Editing a minibinder against a pyridoxamine 5'-phosphate oxidase N-terminal domain-containing protein

Target sequence: MVEVLAELQDRTFERATAATARTYPPERRLTPEQLTSYLSRREYAVVGTTRPDGRPHASMSMYIRSGSAFWLPTVDGSVRARNLRTNPWLTMVIAENDDESHIAVIAEGPAELVPLDDLPADLRTAVDQNWPHVWKWVGLWIVLNTERVLSYAAEDAEP

Starting binder sequence: SIEVYKIEIEYLESIIEYIETKLEELSKSGGPGNKDIIEELYDQLQDYAMAASEVENKLAKASQ

Predicted complex (target, then binder):
Amino acid sequence: MVEVLAELQDRTFERATAATARTYPPERRLTPEQLTSYLSRREYAVVGTTRPDGRPHASMSMYIRSGSAFWLPTVDGSVRARNLRTNPWLTMVIAENDDESHIAVIAEGPAELVPLDDLPADLRTAVDQNWPHVWKWVGLWIVLNTERVLSYAAEDAEP
Amino acid sequence: SIEVYKIEIEYLESIIEYIETKLEELSKSGGPGNKDIIEELYDQLQDYAMAASEVENKLAKASQ
Repeated sequence: MVEVLAELQDRTFERATAATARTYPPERRLTPEQLTSYLSRREYAVVGTTRPDGRPHASMSMYIRSGSAFWLPTVDGSVRARNLRTNPWLTMVIAENDDESHIAVIAEGPAELVPLDDLPADLRTAVDQNWPHVWKWVGLWIVLNTERVLSYAAEDAEP
Repeated sequence: SIEVYKIEIEYLESIIEYIETKLEELSKSGGPGNKDIIEELYDQLQDYAMAASEVENKLAKASQ
């Protein structure tokens, strides 16, 4: 299996500032297999968006992957959905800080609002099988078209 | 337990209903000071909806 986010991570670090590269040194970055495994077992992320006045907003979200994209079930009228209409850049942080486990994956890029009826059939099947109760509250989907990826795992972490 | 999960779902759904009712009331009133309250209520709605979904999933798995 090819982990497409690993390619985005490589490109992200090729363009990164020295400060970012020092914070995420190569030996601490998740390998392609670790990215796939970690993102598959995690269920929640912190989602960052920007209000029209520039102030940041953070919210929690479930996510479903499709290739390099992340699909976020979202309440109709949510602040993050409204923010994306003006400022379509979204950042996700998938973090774990549990005793000896200190892991983070950061994904970001442009995001789009997708009506319920436009969810791709394969994703609809995945929701039906794994998270069917999402249908009780979801009003729209946000899709993150990931452009940048950073990751970090502490030396003794097991992603 | 299954019964604990059912009680939790009922509680979370009652909170969701309260929030939805409050959002409806505030949208009708239209006061200029309501923007921050409305934003907070939508964030709470998102959080409670996700929490209810998680307990529903636990209940479904426990019932298998």

All structures and binding changes described here came from computational prediction, not measurement.

The first variant combined E39D and A49V, and our model suggested that it enhanced recognition of the target. Both positions lay on the binder's second helix. The shorter D39 kept touching target V79 but switched its salt bridge from target R51 to R82. V49 preserved a backbone hydrogen bond to target W137 and offered that ring more nonpolar surface. Elsewhere, binder M50 reached target M62, while binder E13 lost its salt bridge to target K136. Either edit could have driven the gain, and the pair was carried forward in the incumbent, the best design so far.

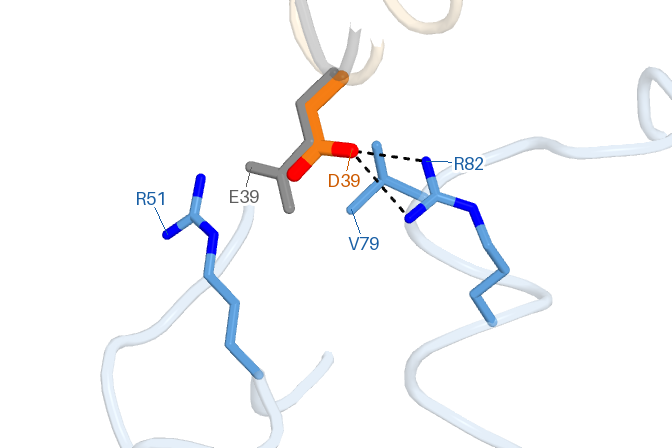
E39D beside target R51, V79 and R82, with the old side chain in gray, the new one in orange and target residues in blue. Dashes in these pictures mark polar contacts in a single prediction; the discussion ignores those that don't recur across predictions.

For A60D, the predicted binding outlook was positive. The alanine, near the end of the second helix, had made no steady contact. Aspartate lay against target H133 and hydrogen-bonded to it, so the gain plausibly came from giving the histidine a carboxylate partner. D60 joined the incumbent.

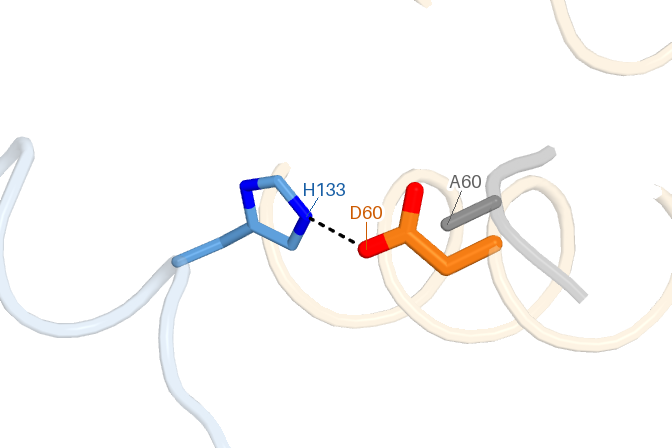
A60D with target H133.

Under the L45F and Q46E variant, interaction with the target was predicted to be strongly disfavoured. F45 touched target V75, as leucine had. Binder Q46 had hydrogen-bonded to the backbone of target P73 and V75; glutamate kept the V75 bond and gained a salt bridge to target R80, but lost P73. A carboxylate cannot donate a hydrogen bond as an amide can, which may explain the setback, although the bulkier F45 could have contributed. The incumbent stayed.

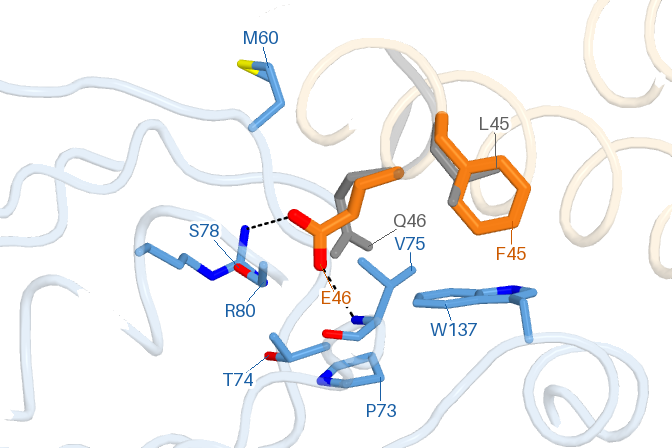
Q46E and L45F with target residues including P73, V75 and R80.

The variant with S53M and E56Q was expected to show weaker binding than the incumbent. Binder S53 had touched target H133 and hydrogen-bonded to W137. Methionine rested against target V134 and W137, but had no hydroxyl to keep that bond. Q56 still bonded to target H133 but, being neutral, gave up the salt bridge to K136. These polar losses probably outweighed the added nonpolar contact, and neither edit was kept.

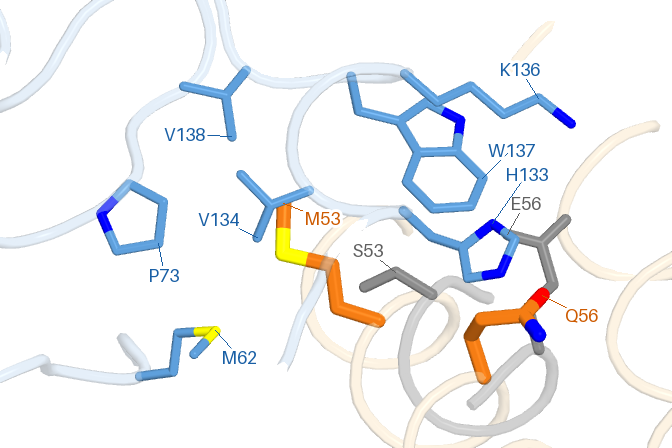
S53M and E56Q with target residues including H133, V134, K136 and W137.

Carrying Y11R and S53T, the binder was predicted to bind better than the incumbent. Position 11, on the first helix, had no steady target contact before or after. Threonine kept serine's hydrogen bond to target W137 and its contact with H133, and, with an extra methyl group, also reached W131. Binder N57 now met target W131 and bonded to the N130 backbone, though binder E56 lost its hydrogen bond to H133. S53T seemed the likelier cause, but was not tried alone. Both edits were carried forward.

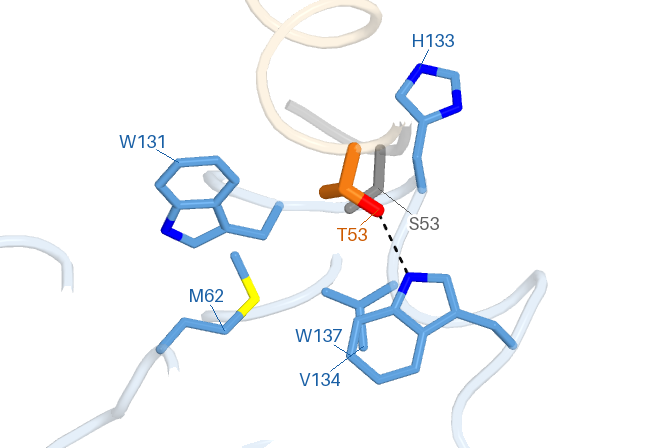
S53T with target M62, W131, H133, V134 and W137.

Relative to the incumbent, E54A with N57D left the computed association about the same. Alanine gave up a hydrogen bond to target Y44, but also removed a negative charge from beside target E43. D57 lost asparagine's hold on target N130 and W131, and only grazed that region. Relief of repulsion may have offset the losses, or these contacts may have mattered little. The incumbent stood.

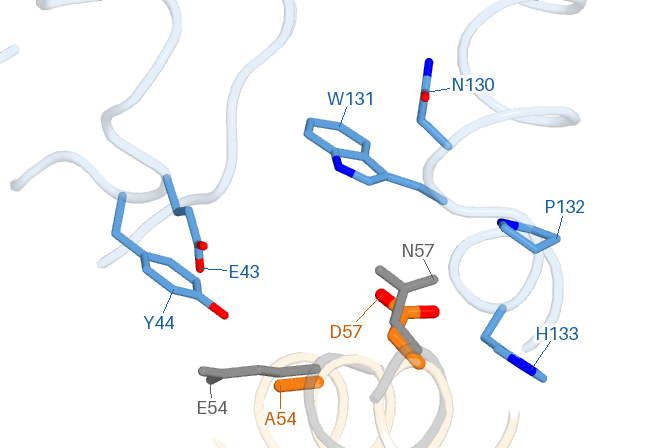
N57D and E54A with target residues including E43, Y44, N130 and W131.

Our model suggested that Q46K with T53L severely hindered recognition of the target. The variant could not be placed reliably, so its contacts were unknown. Lysine removed the amide that had bonded to the backbone of target P73 and V75, and leucine removed the hydroxyl that had bonded to W137. Losing either could have unseated the helix, and both edits were dropped.

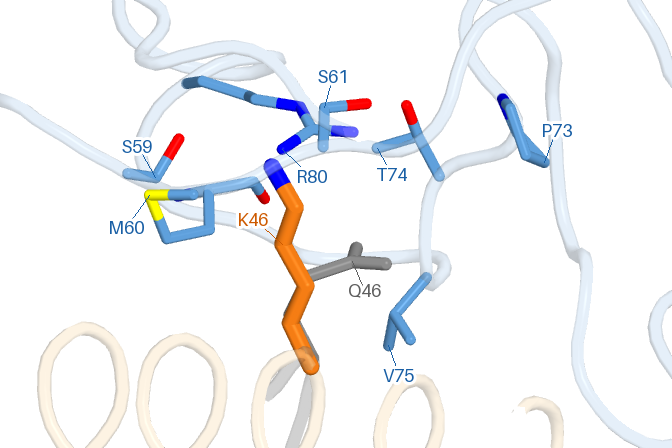
Q46K, laid onto the earlier design's pose, with target residues including P73, V75 and R80.

For E54K, the predicted binding outlook was neutral. Lysine turned the like-charge encounter with target E43 into a salt bridge, and lay against target Y44 instead of hydrogen-bonding to it. One polar interaction had been exchanged for another, perhaps with little net benefit. The incumbent was unchanged.

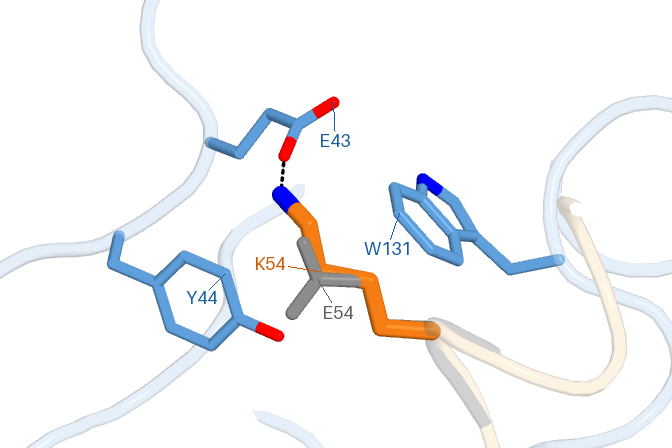
E54K with target E43, Y44 and W131.

Under the V49L variant, interaction with the target was predicted to be largely unaffected. Leucine still leaned on target W137, but the backbone hydrogen bond disappeared. Binder Y42 gained contact with target V75 as binder L45 lost it. The larger side chain apparently redistributed contacts without improving the fit, and V49 remained.

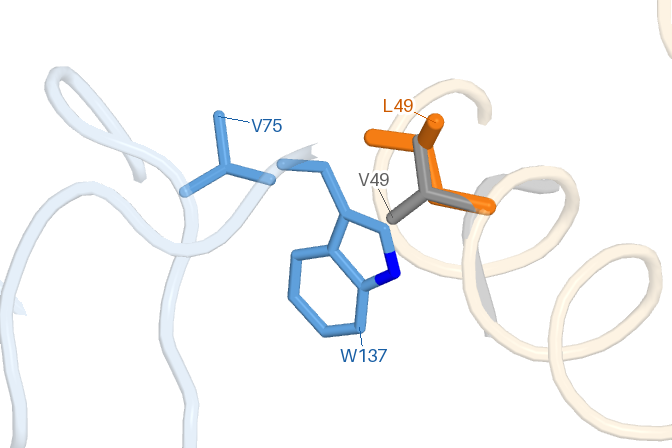
V49L with target V75 and W137.

The Y42W variant was expected to bind on par with the incumbent. Tyrosine had covered target G77 and S78, whereas tryptophan covered V75 and G77, and binder T53 gained contact with target M62. Glycine leaves room for a flat ring to approach the backbone, which may be why both aromatics fitted this loop. The incumbent stayed.

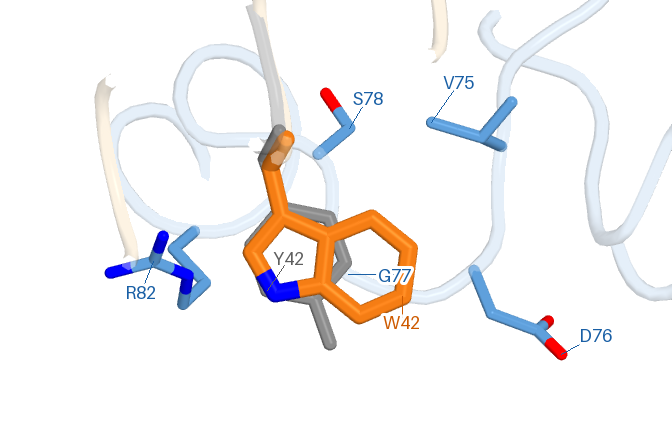
Y42W with target V75, D76, G77, S78 and R82.

Carrying both Y42W and E54K, the binder was predicted to bind better than the incumbent. As in the single variants, W42 shifted the ring contact from target S78 to V75, and K54 formed a salt bridge with target E43. Binder D43 lost some contact with target H57 but kept its hydrogen bond. The contacts showed no clear cooperation between the edits, so two benefits too small to register separately may simply have added up. Both entered the incumbent.

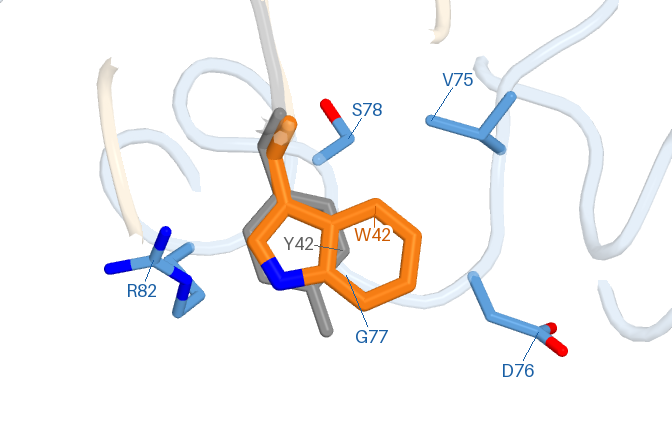
Y42W in the combined variant, with target V75, D76, G77, S78 and R82.

Relative to the incumbent, W42Y with T53A weakened the computed association. Tyrosine returned to target G77 and S78. Binder T53 had sat among target M62, W131 and H133 while bonding to W137, but alanine only brushed H133 and W137. Losing both the hydroxyl and the snug fit was a plausible cause, although the reversal at 42 also undid part of the preceding winning pair. Neither edit was kept.

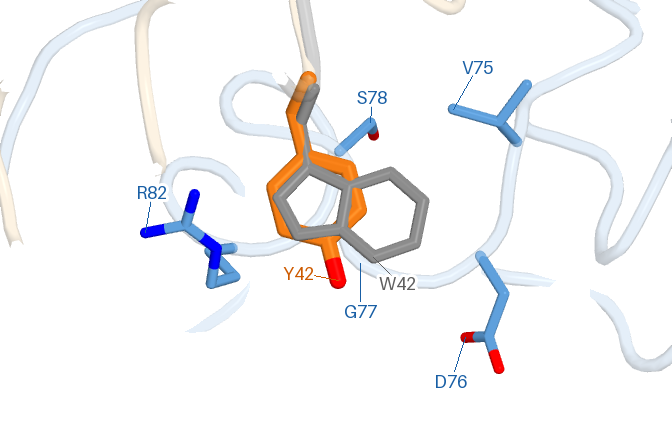
W42Y with target V75, D76, G77, S78 and R82.

Our model suggested that E17A with P32E had little effect on recognition of the target. Binder position 17 lay on the first helix and 32 at the start of the second. Neither had a steady target contact before or after, consistent with the indifference to their charges. The incumbent stood.

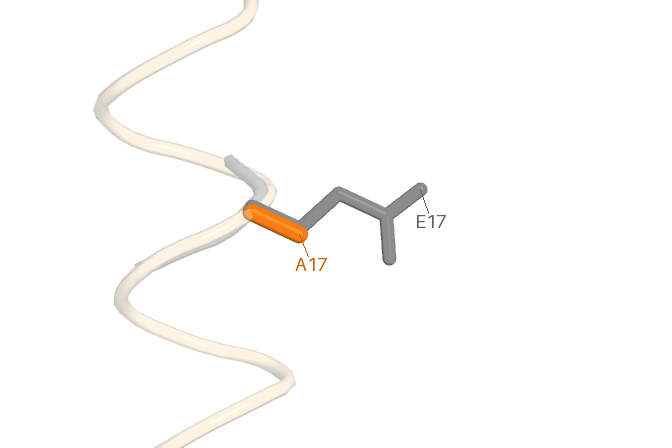
E17A, with no target residue close enough to be drawn.

For S14G, the predicted binding outlook was neutral. Neither residue at this first-helix position steadily touched the target. The backbone hydrogen bond from binder V49 to target W137 disappeared, as it had with V49L, again without an evident cost. Glycine generally destabilizes helices and offered no advantage here, and S14 remained.

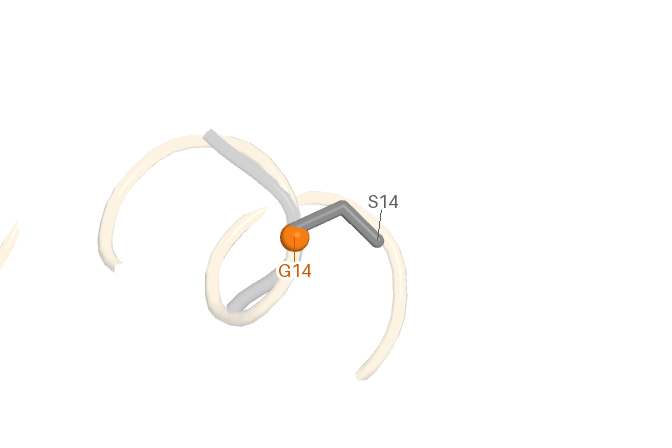
S14G, with no target residue close enough to be drawn.

Under the E56I and D60E variant, interaction with the target was predicted to be strongly disfavoured. No trustworthy bound arrangement emerged. Isoleucine could not replace binder E56's salt bridge to target K136, and the longer glutamate at 60 may have been poorly placed to bond with target H133. Their separate effects were unresolved, and the incumbent stayed.

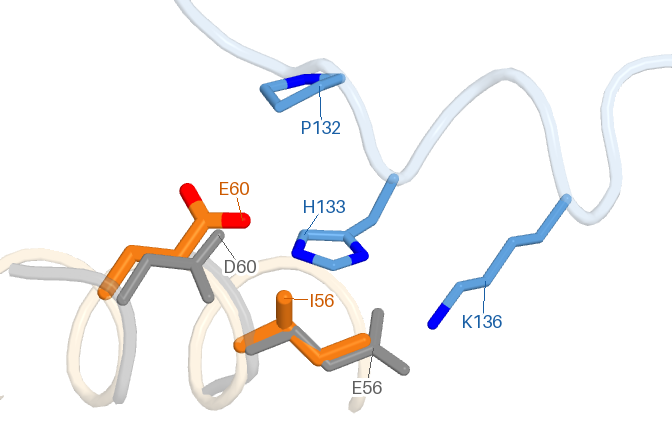
D60E and E56I, laid onto the earlier design's pose, with target P132, H133 and K136.

The Y18E variant was expected to bind about as well as the incumbent. It exchanged an aromatic ring for a negative charge on the binder's first helix, where neither side chain had a steady target partner. The edit was not carried forward.

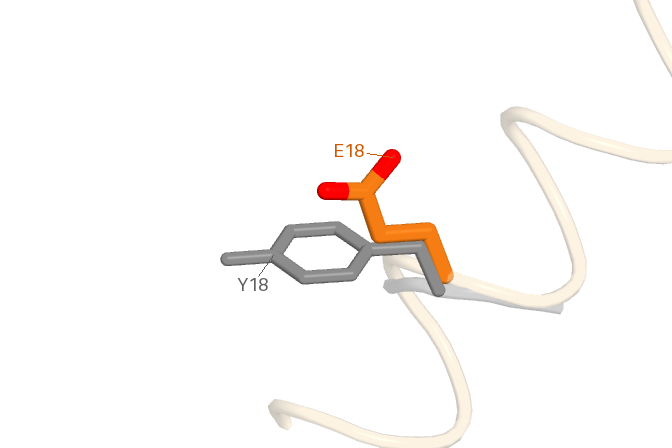
Y18E, with no target residue close enough to be drawn.

Carrying L45Y and Q46F, the binder was predicted to bind worse than the incumbent. Y45 maintained leucine's contact with target V75. F46 spread across target T74, V75, S78, R80 and W137, but lost glutamine's hydrogen bonds to the P73 and V75 backbone. Broader contact apparently could not make up for leaving those backbone groups without their partner, though Y45 may have shared the blame. The incumbent stood.

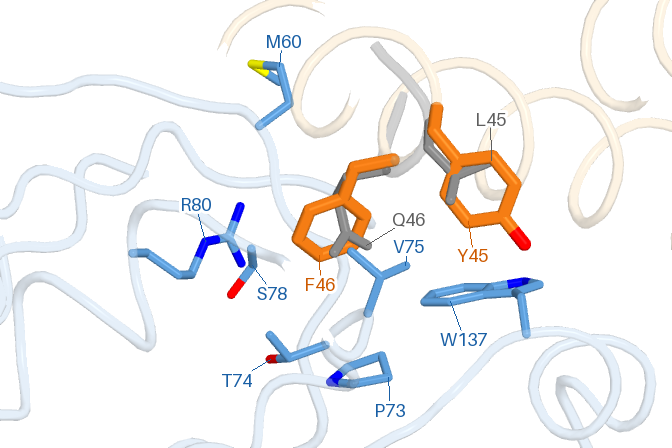
Q46F and L45Y with target residues including P73, T74, V75, S78, R80 and W137.

Relative to the incumbent, D43H with N57I greatly weakened the computed association. The binder's position became too uncertain to read contacts from. Binder D43 had hydrogen-bonded to target H57, and binder N57 to the backbone of target N130. Since the variant containing N57D had tolerated losing the latter bond, the loss of D43 or the branched, nonpolar bulk of I57 seemed likelier explanations. Both edits were dropped.

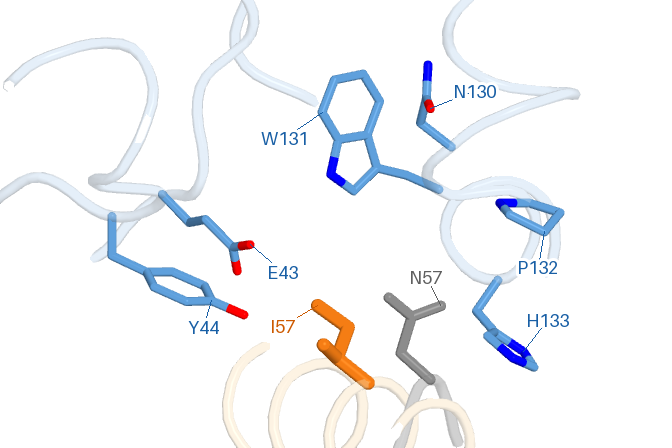
N57I with target residues including N130, W131, P132 and H133.

Our model suggested that D39Y with E56Y severely hindered recognition of the target. It found no dependable way to seat this variant. The edits put large, neutral rings in place of the acids that had paired with target R82 and K136, near opposite ends of the interface. Lost charge pairing, crowding or both could have been responsible, and the incumbent stayed.

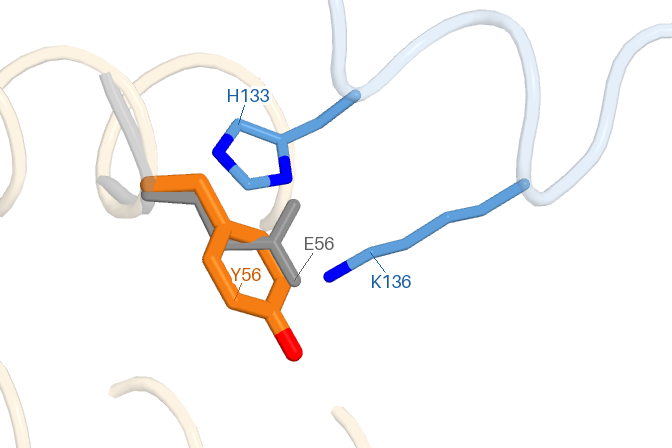
E56Y, laid onto the earlier design's pose, with target H133 and K136.

The best design overall therefore carried Y11R, E39D, Y42W, A49V, S53T, E54K and A60D. It was predicted to bind far better than the starting design, with a confidently modelled interface.

Final binder sequence: SIEVYKIEIERLESIIEYIETKLEELSKSGGPGNKDIIDELWDQLQDYVMAATKVENKLDKASQ

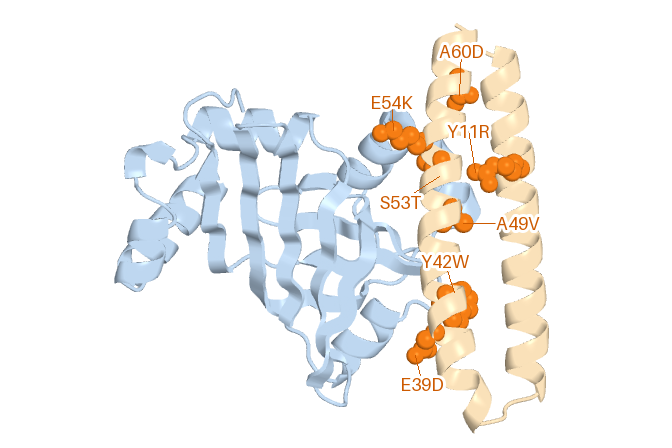
The whole final complex, with the target in pale blue, the binder in pale orange and side chains that differ from the start as orange spheres.

Against this target, the predictions favored an interface carried by the binder's second helix, with two polar side chains at its centre. Position 46 was best as glutamine, whose amide bonded to the backbone of target P73 and V75. Position 53 was best with a small hydroxyl-bearing residue, threonine, which bonded to target W137 and fitted among M62, W131 and H133. Nonpolar contact surrounded them: an aromatic at 42 over target V75 and G77, leucine at 45 against V75, valine or leucine at 49 against W137, and the never-edited M50 against M60, S61, M62 and W137.

Toward the edges, the predictions favored acids, with binder D39 facing target R82, D43 facing H57, E56 facing K136 and D60 facing H133. Lysine at 54 complemented target E43, but helped only together with W42. Binder N57 bonded to the target N130 backbone, though that bond appeared dispensable.

The changes to avoid, by these predictions, were replacing Q46, removing the hydroxyl at 53, and removing the negative charge at 39, 43 or 56. Each of those warnings rested on paired edits, so none was proven individually. Extra bulk or a new salt bridge did not reliably compensate for a lost hydrogen bond, and variants that changed only positions away from the interface brought no predicted gain.